# Designing a minibinder against a bacterial DUF4258 protein

An aspartate in the middle of a strongly acidic loop is the most distinctive residue of this site. The target is a bacterial DUF4258 domain-containing protein, possibly just one domain of it, and the binder is a helical minibinder of 85 residues. All structures and binding outcomes here come from computation, not from measurement.

Target sequence: MRKYVLSSHAKTVITERSIKTEWLEQVFAKPDKLDADPDDPDLKHAFGRIAEHGNRVLRVVYNDSVRPIMIVTVYFDRGMRNKP

Starting binder: SAFRELIRLPKEAVDNPENSNLAILRFALRLARKLEGSHPKIYDYLRTSLAKAEKSEDEGERFYLIYKALRVVVRKMDEEEAAQQ

This is the structural model for those sequences.
Amino acid sequence: MRKYVLSSHAKTVITERSIKTEWLEQVFAKPDKLDADPDDPDLKHAFGRIAEHGNRVLRVVYNDSVRPIMIVTVYFDRGMRNKP
Amino acid sequence: SAFRELIRLPKEAVDNPENSNLAILRFALRLARKLEGSHPKIYDYLRTSLAKAEKSEDEGERFYLIYKALRVVVRKMDEEEAAQQ
């Protein structure tokens, strides 16, 4: 898995939303979907379903132009949410 | 120039991992005021992006939208400066 740091904002969101480190690392390392940002070529969007959290989709937004990679923010993506 | 110094400071603030939602928003609003008269197309982009961020109820999504908008604005300003040479 590539080395990363969390932005101050990402640390706050992870704590406030009770996002587990293993969910973040699962999606960052092996996303179900990986998109380049439409407006900023240095940003990437990694998406992954979290089975133990209602199969909700976690989105990890990261800046791939710096090393270590900076995770800008993390949140559950409303647009990828599907009903069975 | 003074304008170049102002743009560099915003870029550093956006890329600083210690930035908060309130700090990044305050900076974005200050930048928008400076762009309104001088760079109307870039101003329009930033204003539209901030309006979209304001409508978001998710804190993470809001931060992403503002963060991205500022990075794009800085790039657009750099591109305009380079094109004048």

That aspartate is the target's Asp39, flanked by Asp37, Asp40 and Asp42. Beside the loop, the target's strands present Leu43, Val61, Met70 and Val72. The starting binder lays helix 4 across both regions, with Phe63, Tyr64 and Tyr67 mainly toward the strands and Lys68, Arg71 and Arg75 toward the loop.

Each step makes one substitution in the reference, meaning the best design so far.

## Step 1: K68R

Judged against the starting design, K68R confers improved predicted binding. In helix 4, Lys68 forms salt bridges with the target's Asp37 and Asp39 and packs against Asp39 and Leu43. Arginine keeps all of this and also touches Asp40, while the binder's Tyr45 gains a hydrogen bond to Asp39. The broad guanidinium group may suit clustered carboxylates better than lysine's compact amine. This variant becomes the reference.

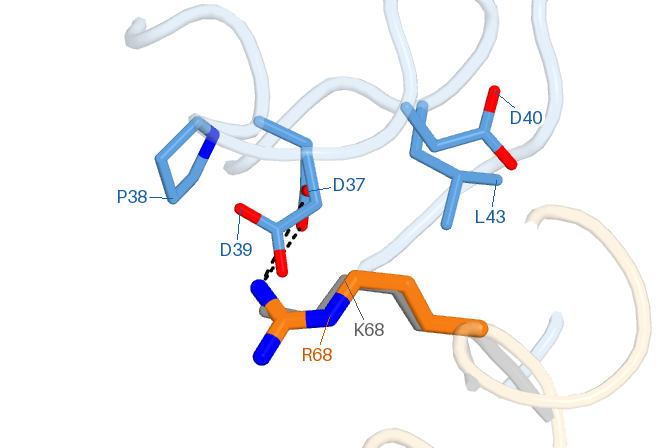
K68R beside the target's Asp37, Asp39, Asp40 and Leu43, with the old side chain gray, the new one orange and target residues blue. These views use one predicted model apiece and draw its polar contacts as dashes; the discussion ignores those that don't recur across predictions.

## Step 2: D58Q

Against the reference, D58Q likely ties on binding. Asp58, in the loop before helix 4, rests against the target's Tyr75. Glutamine instead makes a hydrogen bond to the backbone of the target's Phe76. One contact seems about as useful as the other, and Asp58 stays.

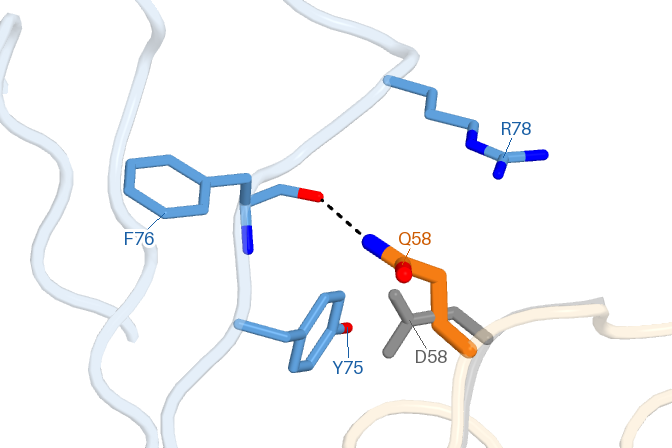
D58Q with the target's Tyr75, Phe76 and Arg78.

## Step 3: V14T

For V14T, the predicted result is a gain in binding over the reference. Val14, in helix 1, packs on the target's Met70 and shares a backbone hydrogen bond with its Ser8. Threonine, similar in shape but polar, only grazes the target's Asn63 and Met70.

The new contacts come from its neighbours. The binder's Pro17 takes over the backbone bond to Ser8 and packs on the target's Val5, and the binder's Asp15 meets the target's Val66, though Arg68 loses touch with Asp40. The benefit probably comes from this stretch seating differently. Thr14 is carried forward.

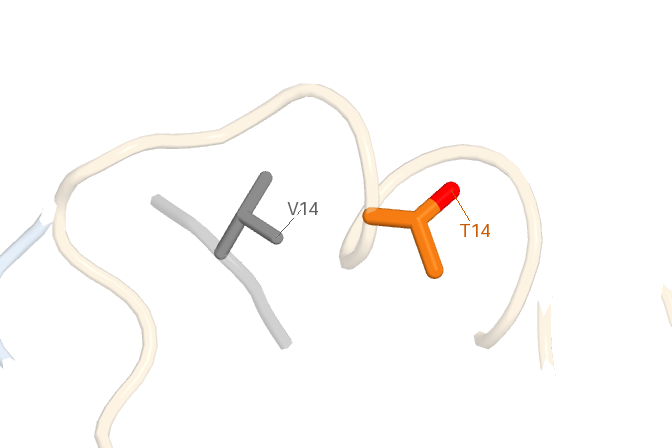
V14T with the old binder laid onto the new pose and no target residue close enough to draw.

## Step 4: R68K

Introduced into the reference, R68K produces a loss in predicted binding. The restored lysine matches arginine's salt bridges to the target's Asp37 and Asp39 and its packing on Asp39 and Leu43. However, the binder's Tyr45 loses both its hydrogen bond and its packing with Asp39. This mirrors step 1 and suggests that arginine helps hold Tyr45 and the acidic loop together. Arg68 stays.

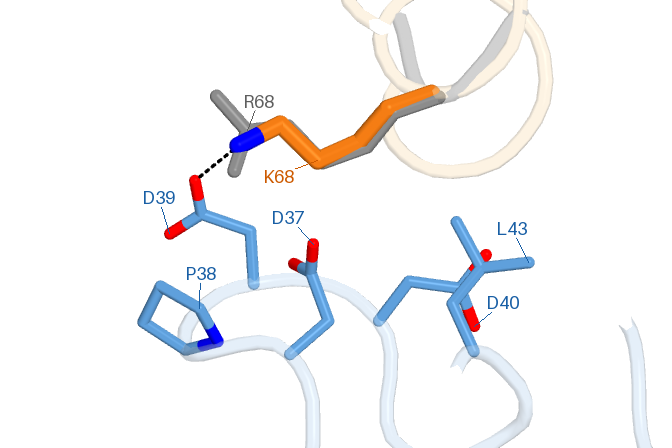
R68K among the target's Asp37, Asp39, Asp40 and Leu43.

## Step 5: E59P

Predicted binding after E59P is about the same. Glu59, at the start of helix 4, only brushes the target's His9, Val13 and Arg17, whereas proline packs on Arg17. Proline is often tolerated in a helix's first turn, and the glutamate has little to lose here. The reference is unchanged.

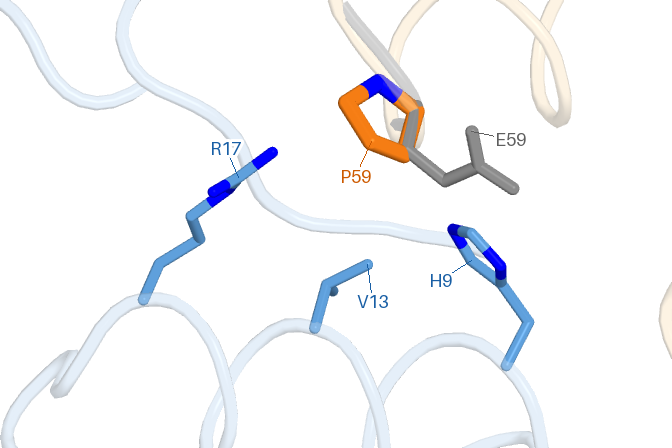
E59P near the target's His9, Val13 and Arg17.

## Step 6: Y45L

Judged against the reference, Y45L confers greatly diminished binding in the model. Tyr45 reaches from helix 3 to pack on the target's Asp39 and hydrogen-bond to it. Leucine is shorter, has no hydroxyl and makes no lasting target contact.

The binder's Arg68 also loses its salt bridge to Asp37 and its packing on Asp39, so Tyr45 and Arg68 appear to support each other. New contacts from the binder's Gly60 to the target's Thr73 and from Arg71 to Asp40 do not compensate. Tyr45 stays.

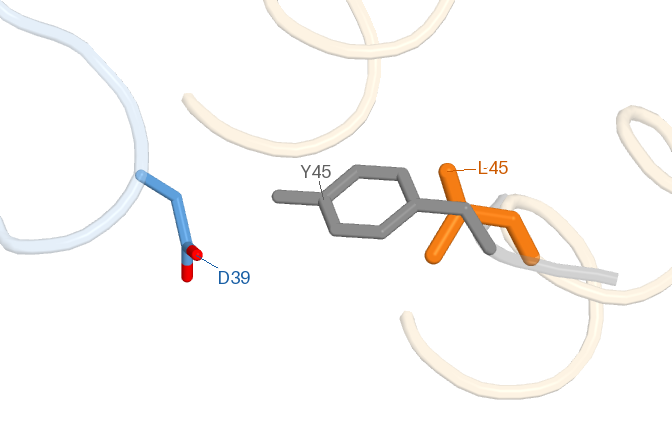
Y45L beside the target's Asp39.

## Step 7: K55A

Against the reference, K55A likely makes no difference to binding. Neither lysine nor alanine at this helix 3 position holds a contact with the target, which probably explains why the charge is dispensable. The substitution is not kept.

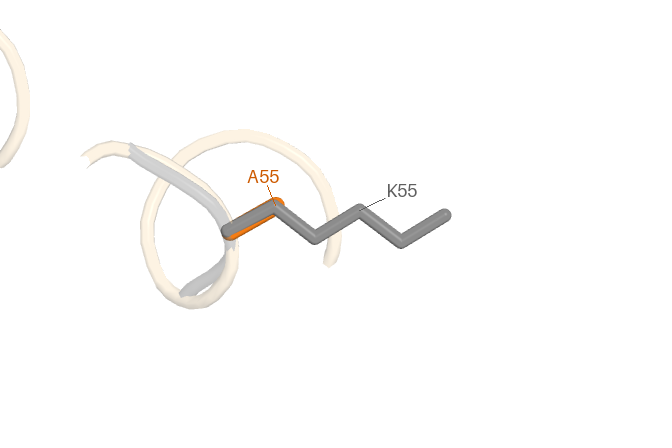
K55A, with no target residue near enough to show.

## Step 8: R68S

With R68S, the computed result is a large loss of binding relative to the reference. Serine is short and neutral, so the salt bridges to the target's Asp37 and Asp39 vanish, leaving only glancing contact with Asp37 and Leu43. Farther away, the binder's Asp15 and Pro17 lose the contacts gained in step 3, although Arg71 now packs on the target's Asp40. Position 68 seems to influence how the whole binder sits. Arginine is retained.

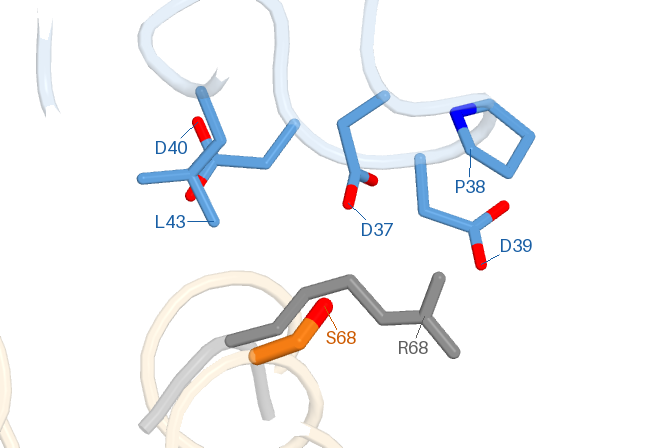
R68S facing the target's Asp37, Asp39, Asp40 and Leu43.

## Step 9: E57G

Introduced into the reference, E57G produces no net change in predicted binding. Glu57, in the loop before helix 4, hardly meets the target's Arg78, and the same is true of glycine. The opposite charges form no salt bridge, so little appears to be at stake. Glu57 stays.

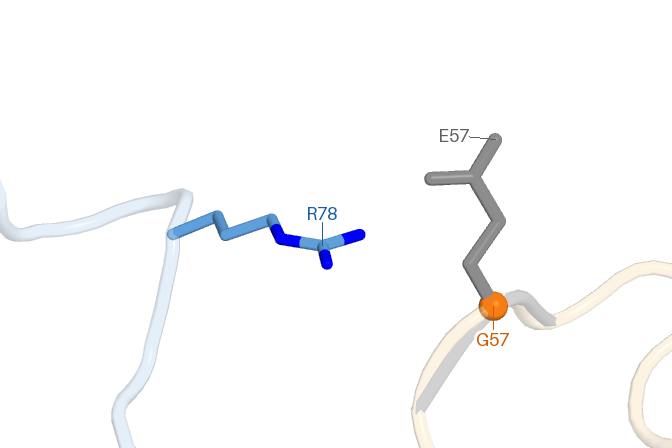
E57G near the target's Arg78.

## Step 10: V72K

Binding after V72K is predicted to be much weaker. The binder's Val72, in helix 4, packs on the target's Asp39. Lysine might look like a natural partner for that aspartate, but it forms no salt bridge and scarcely touches it.

The binder's Tyr45 loses its hold on Asp39 too, and Asp15 leaves the target's Val66, while Arg75 picks up packing on Asp40. A compact side chain probably lets Asp39 nestle in a way that a long, charged one disrupts. Valine stays.

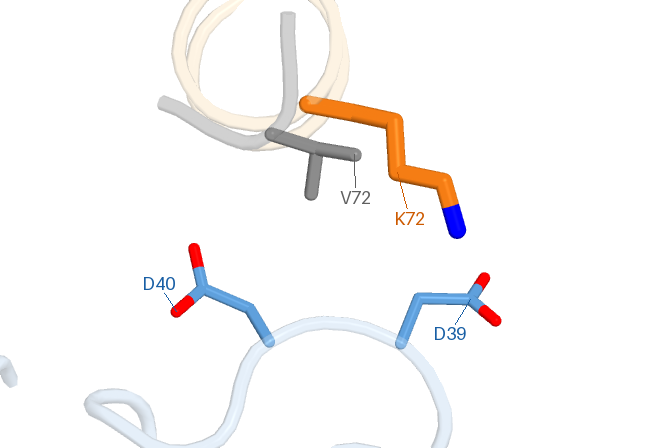
V72K beside the target's Asp39 and Asp40.

## Step 11: R68I

Judged against the reference, R68I confers sharply reduced predicted binding. Isoleucine packs on the target's Asp39 and Asp40, but it cannot form salt bridges and no longer contacts Leu43. The binder's Tyr45 comes off Asp39, and Tyr64 loses its hydrogen bond to the target's His45. The Gly60 and Arg71 contacts seen in step 6 reappear without rescuing it. Nonpolar bulk looks like a poor replacement for charge among carboxylates, and Arg68 remains.

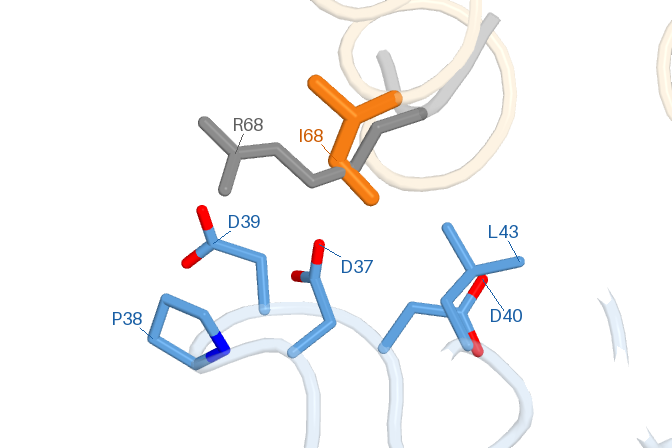
R68I with the target's Asp37, Asp39, Asp40 and Leu43.

## Step 12: D15N

Against the reference, D15N likely wins on binding. Asp15, in helix 1, packs on the target's Val66. Asparagine keeps that contact and adds a hydrogen bond to the target's Asn63. The amide is nearly the same size as the carboxylate but can donate hydrogen bonds, and shedding a charge beside a valine may also help. This variant becomes the reference.

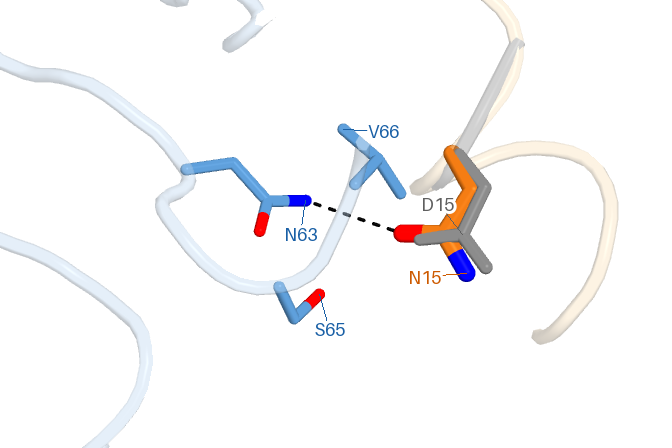
D15N with the target's Asn63, Ser65 and Val66.

## Step 13: E61P

For E61P, the modelled result is parity in binding with the reference. Glu61, in the first turn of helix 4, packs on the target's Tyr75, and so does proline, although the binder's Asp58 loses its own contact with that ring. This position seems to supply surface rather than a needed charge. Glu61 stays.

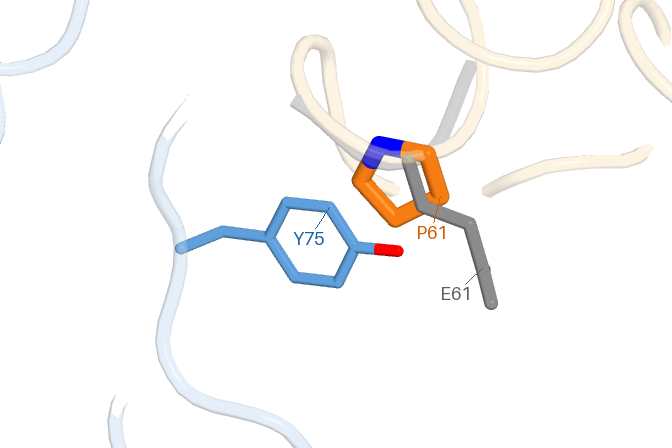
E61P against the target's Tyr75.

## Step 14: Y67E

Introduced into the reference, Y67E produces a large loss in predicted binding. From the middle of helix 4, Tyr67 covers the target's Leu43, Met70 and Val72 and hydrogen-bonds to its Asn63. Glutamate keeps only a faint contact with Val72 and puts a negative charge by a hydrophobic patch next to the acidic loop.

The binder's Asn15 loses its contacts, and Pro17 comes off the target's Val5. Gains elsewhere, including a salt bridge from the binder's Asp58 to the target's Arg17, fall short. The ring probably anchors this region, and Tyr67 stays.

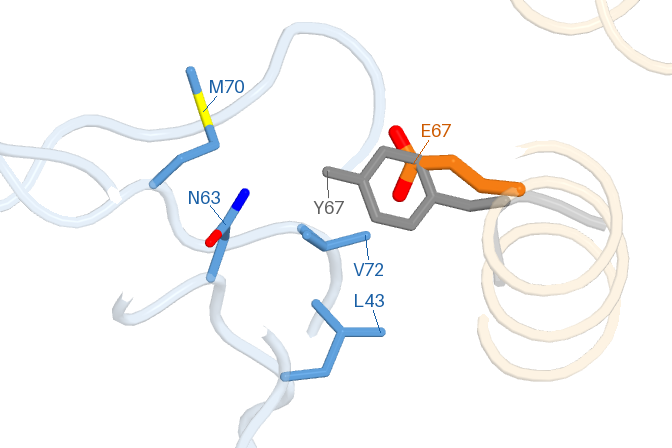
Y67E with the target's Leu43, Asn63, Met70 and Val72.

## Step 15: S38T

Binding after S38T is expected to be essentially unchanged. Position 38 lies in helix 2, where neither serine nor threonine keeps contact with the target, so the extra methyl group has no target surface to meet. Ser38 stays.

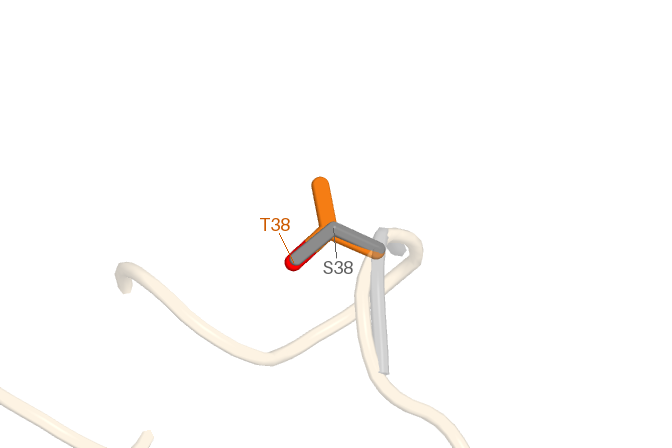
S38T, with no target residue within drawing range.

## Step 16: Y45N

Judged against the reference, Y45N confers much poorer computed binding. Asparagine can donate a hydrogen bond, yet it makes no sustained target contact in place of tyrosine's bond and packing with Asp39. As with leucine, the binder's Arg68 loses its salt bridge to the target's Asp37.

New backbone hydrogen bonds, from the binder's Glu18 and Asn19 to the target's Ser8 and from Gly60 to Thr73, do not make up for it. A polar and a nonpolar replacement both fare badly, which suggests that tyrosine's reach matters. Tyr45 is retained.

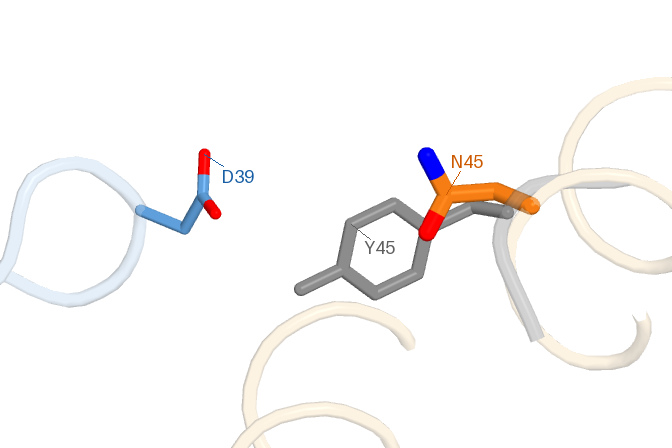
Y45N beside the target's Asp39.

## Step 17: R68Y

Against the reference, R68Y likely loses on binding by a wide margin. Arginine's salt bridges to the target's Asp37 and Asp39 are impossible for a neutral ring. The variant has no reliably modelled placement, so its contacts cannot explain the result, though the missing charge fits the serine and isoleucine outcomes. Arg68 stays.

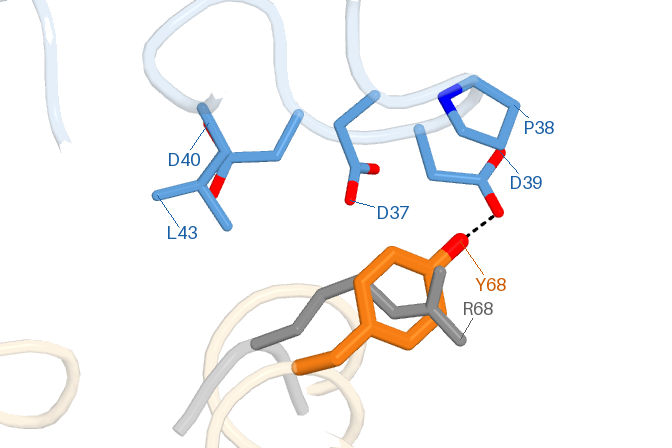
R68Y with the target's Asp37, Asp39, Asp40 and Leu43.

## Step 18: R71K

With R71K, predicted binding comes out level with the reference. Arg71, in helix 4, forms salt bridges with the target's Asp40 and Asp42. Lysine keeps them and packs on both residues and Leu43, while the binder's Val72 gains contact with Asp40. The extra packing brings no clear benefit, and either positive side chain seems to serve. Arg71 stays.

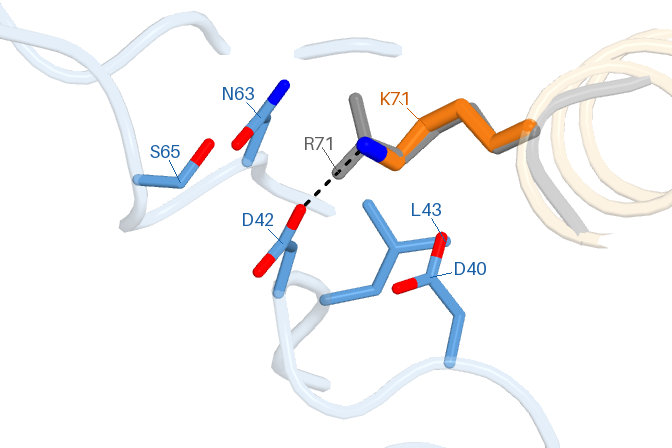
R71K with the target's Asp40, Asp42, Leu43 and Asn63.

## What the predictions favor

The best design is the reference from step 12, carrying K68R, V14T and D15N. It is predicted to bind far better than the start, with a confidently modelled interface.

Final binder: SAFRELIRLPKEATNNPENSNLAILRFALRLARKLEGSHPKIYDYLRTSLAKAEKSEDEGERFYLIYRALRVVVRKMDEEEAAQQ

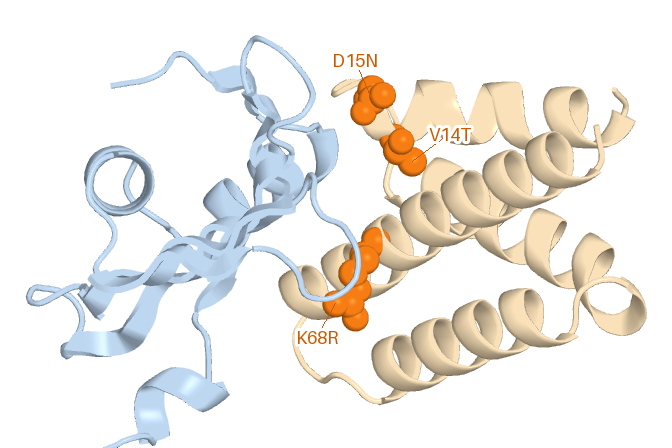
The final complex, with the target pale blue, the binder pale orange and side chains that differ from the start as orange spheres.

At the target's acidic loop, the predictions favor a close-fitting group around Asp39: arginine at binder position 68, a long hydrogen-bonding tyrosine at 45 and a compact valine at 72. Position 71 can pair with Asp40 and Asp42 through either arginine or lysine.

On the target's strands, they favor tyrosine at binder position 67, covering Leu43, Met70 and Val72 while bonding to Asn63. The binder's Phe63 and Tyr64 extend this aromatic face, though neither is varied here. In helix 1, threonine at 14 and a neutral amide at 15 are preferred, with Pro17 settling against the target's Val5 and Ser8. Binder positions 38, 55, 57, 58, 59 and 61 tolerate the substitutions tried.

The changes to avoid are a neutral residue at 68, a shorter one at 45, an acid at 67 and a lysine at 72. Even on this acidic surface, the predictions favor positive charge where it can form salt bridges without displacing the packing around Asp39.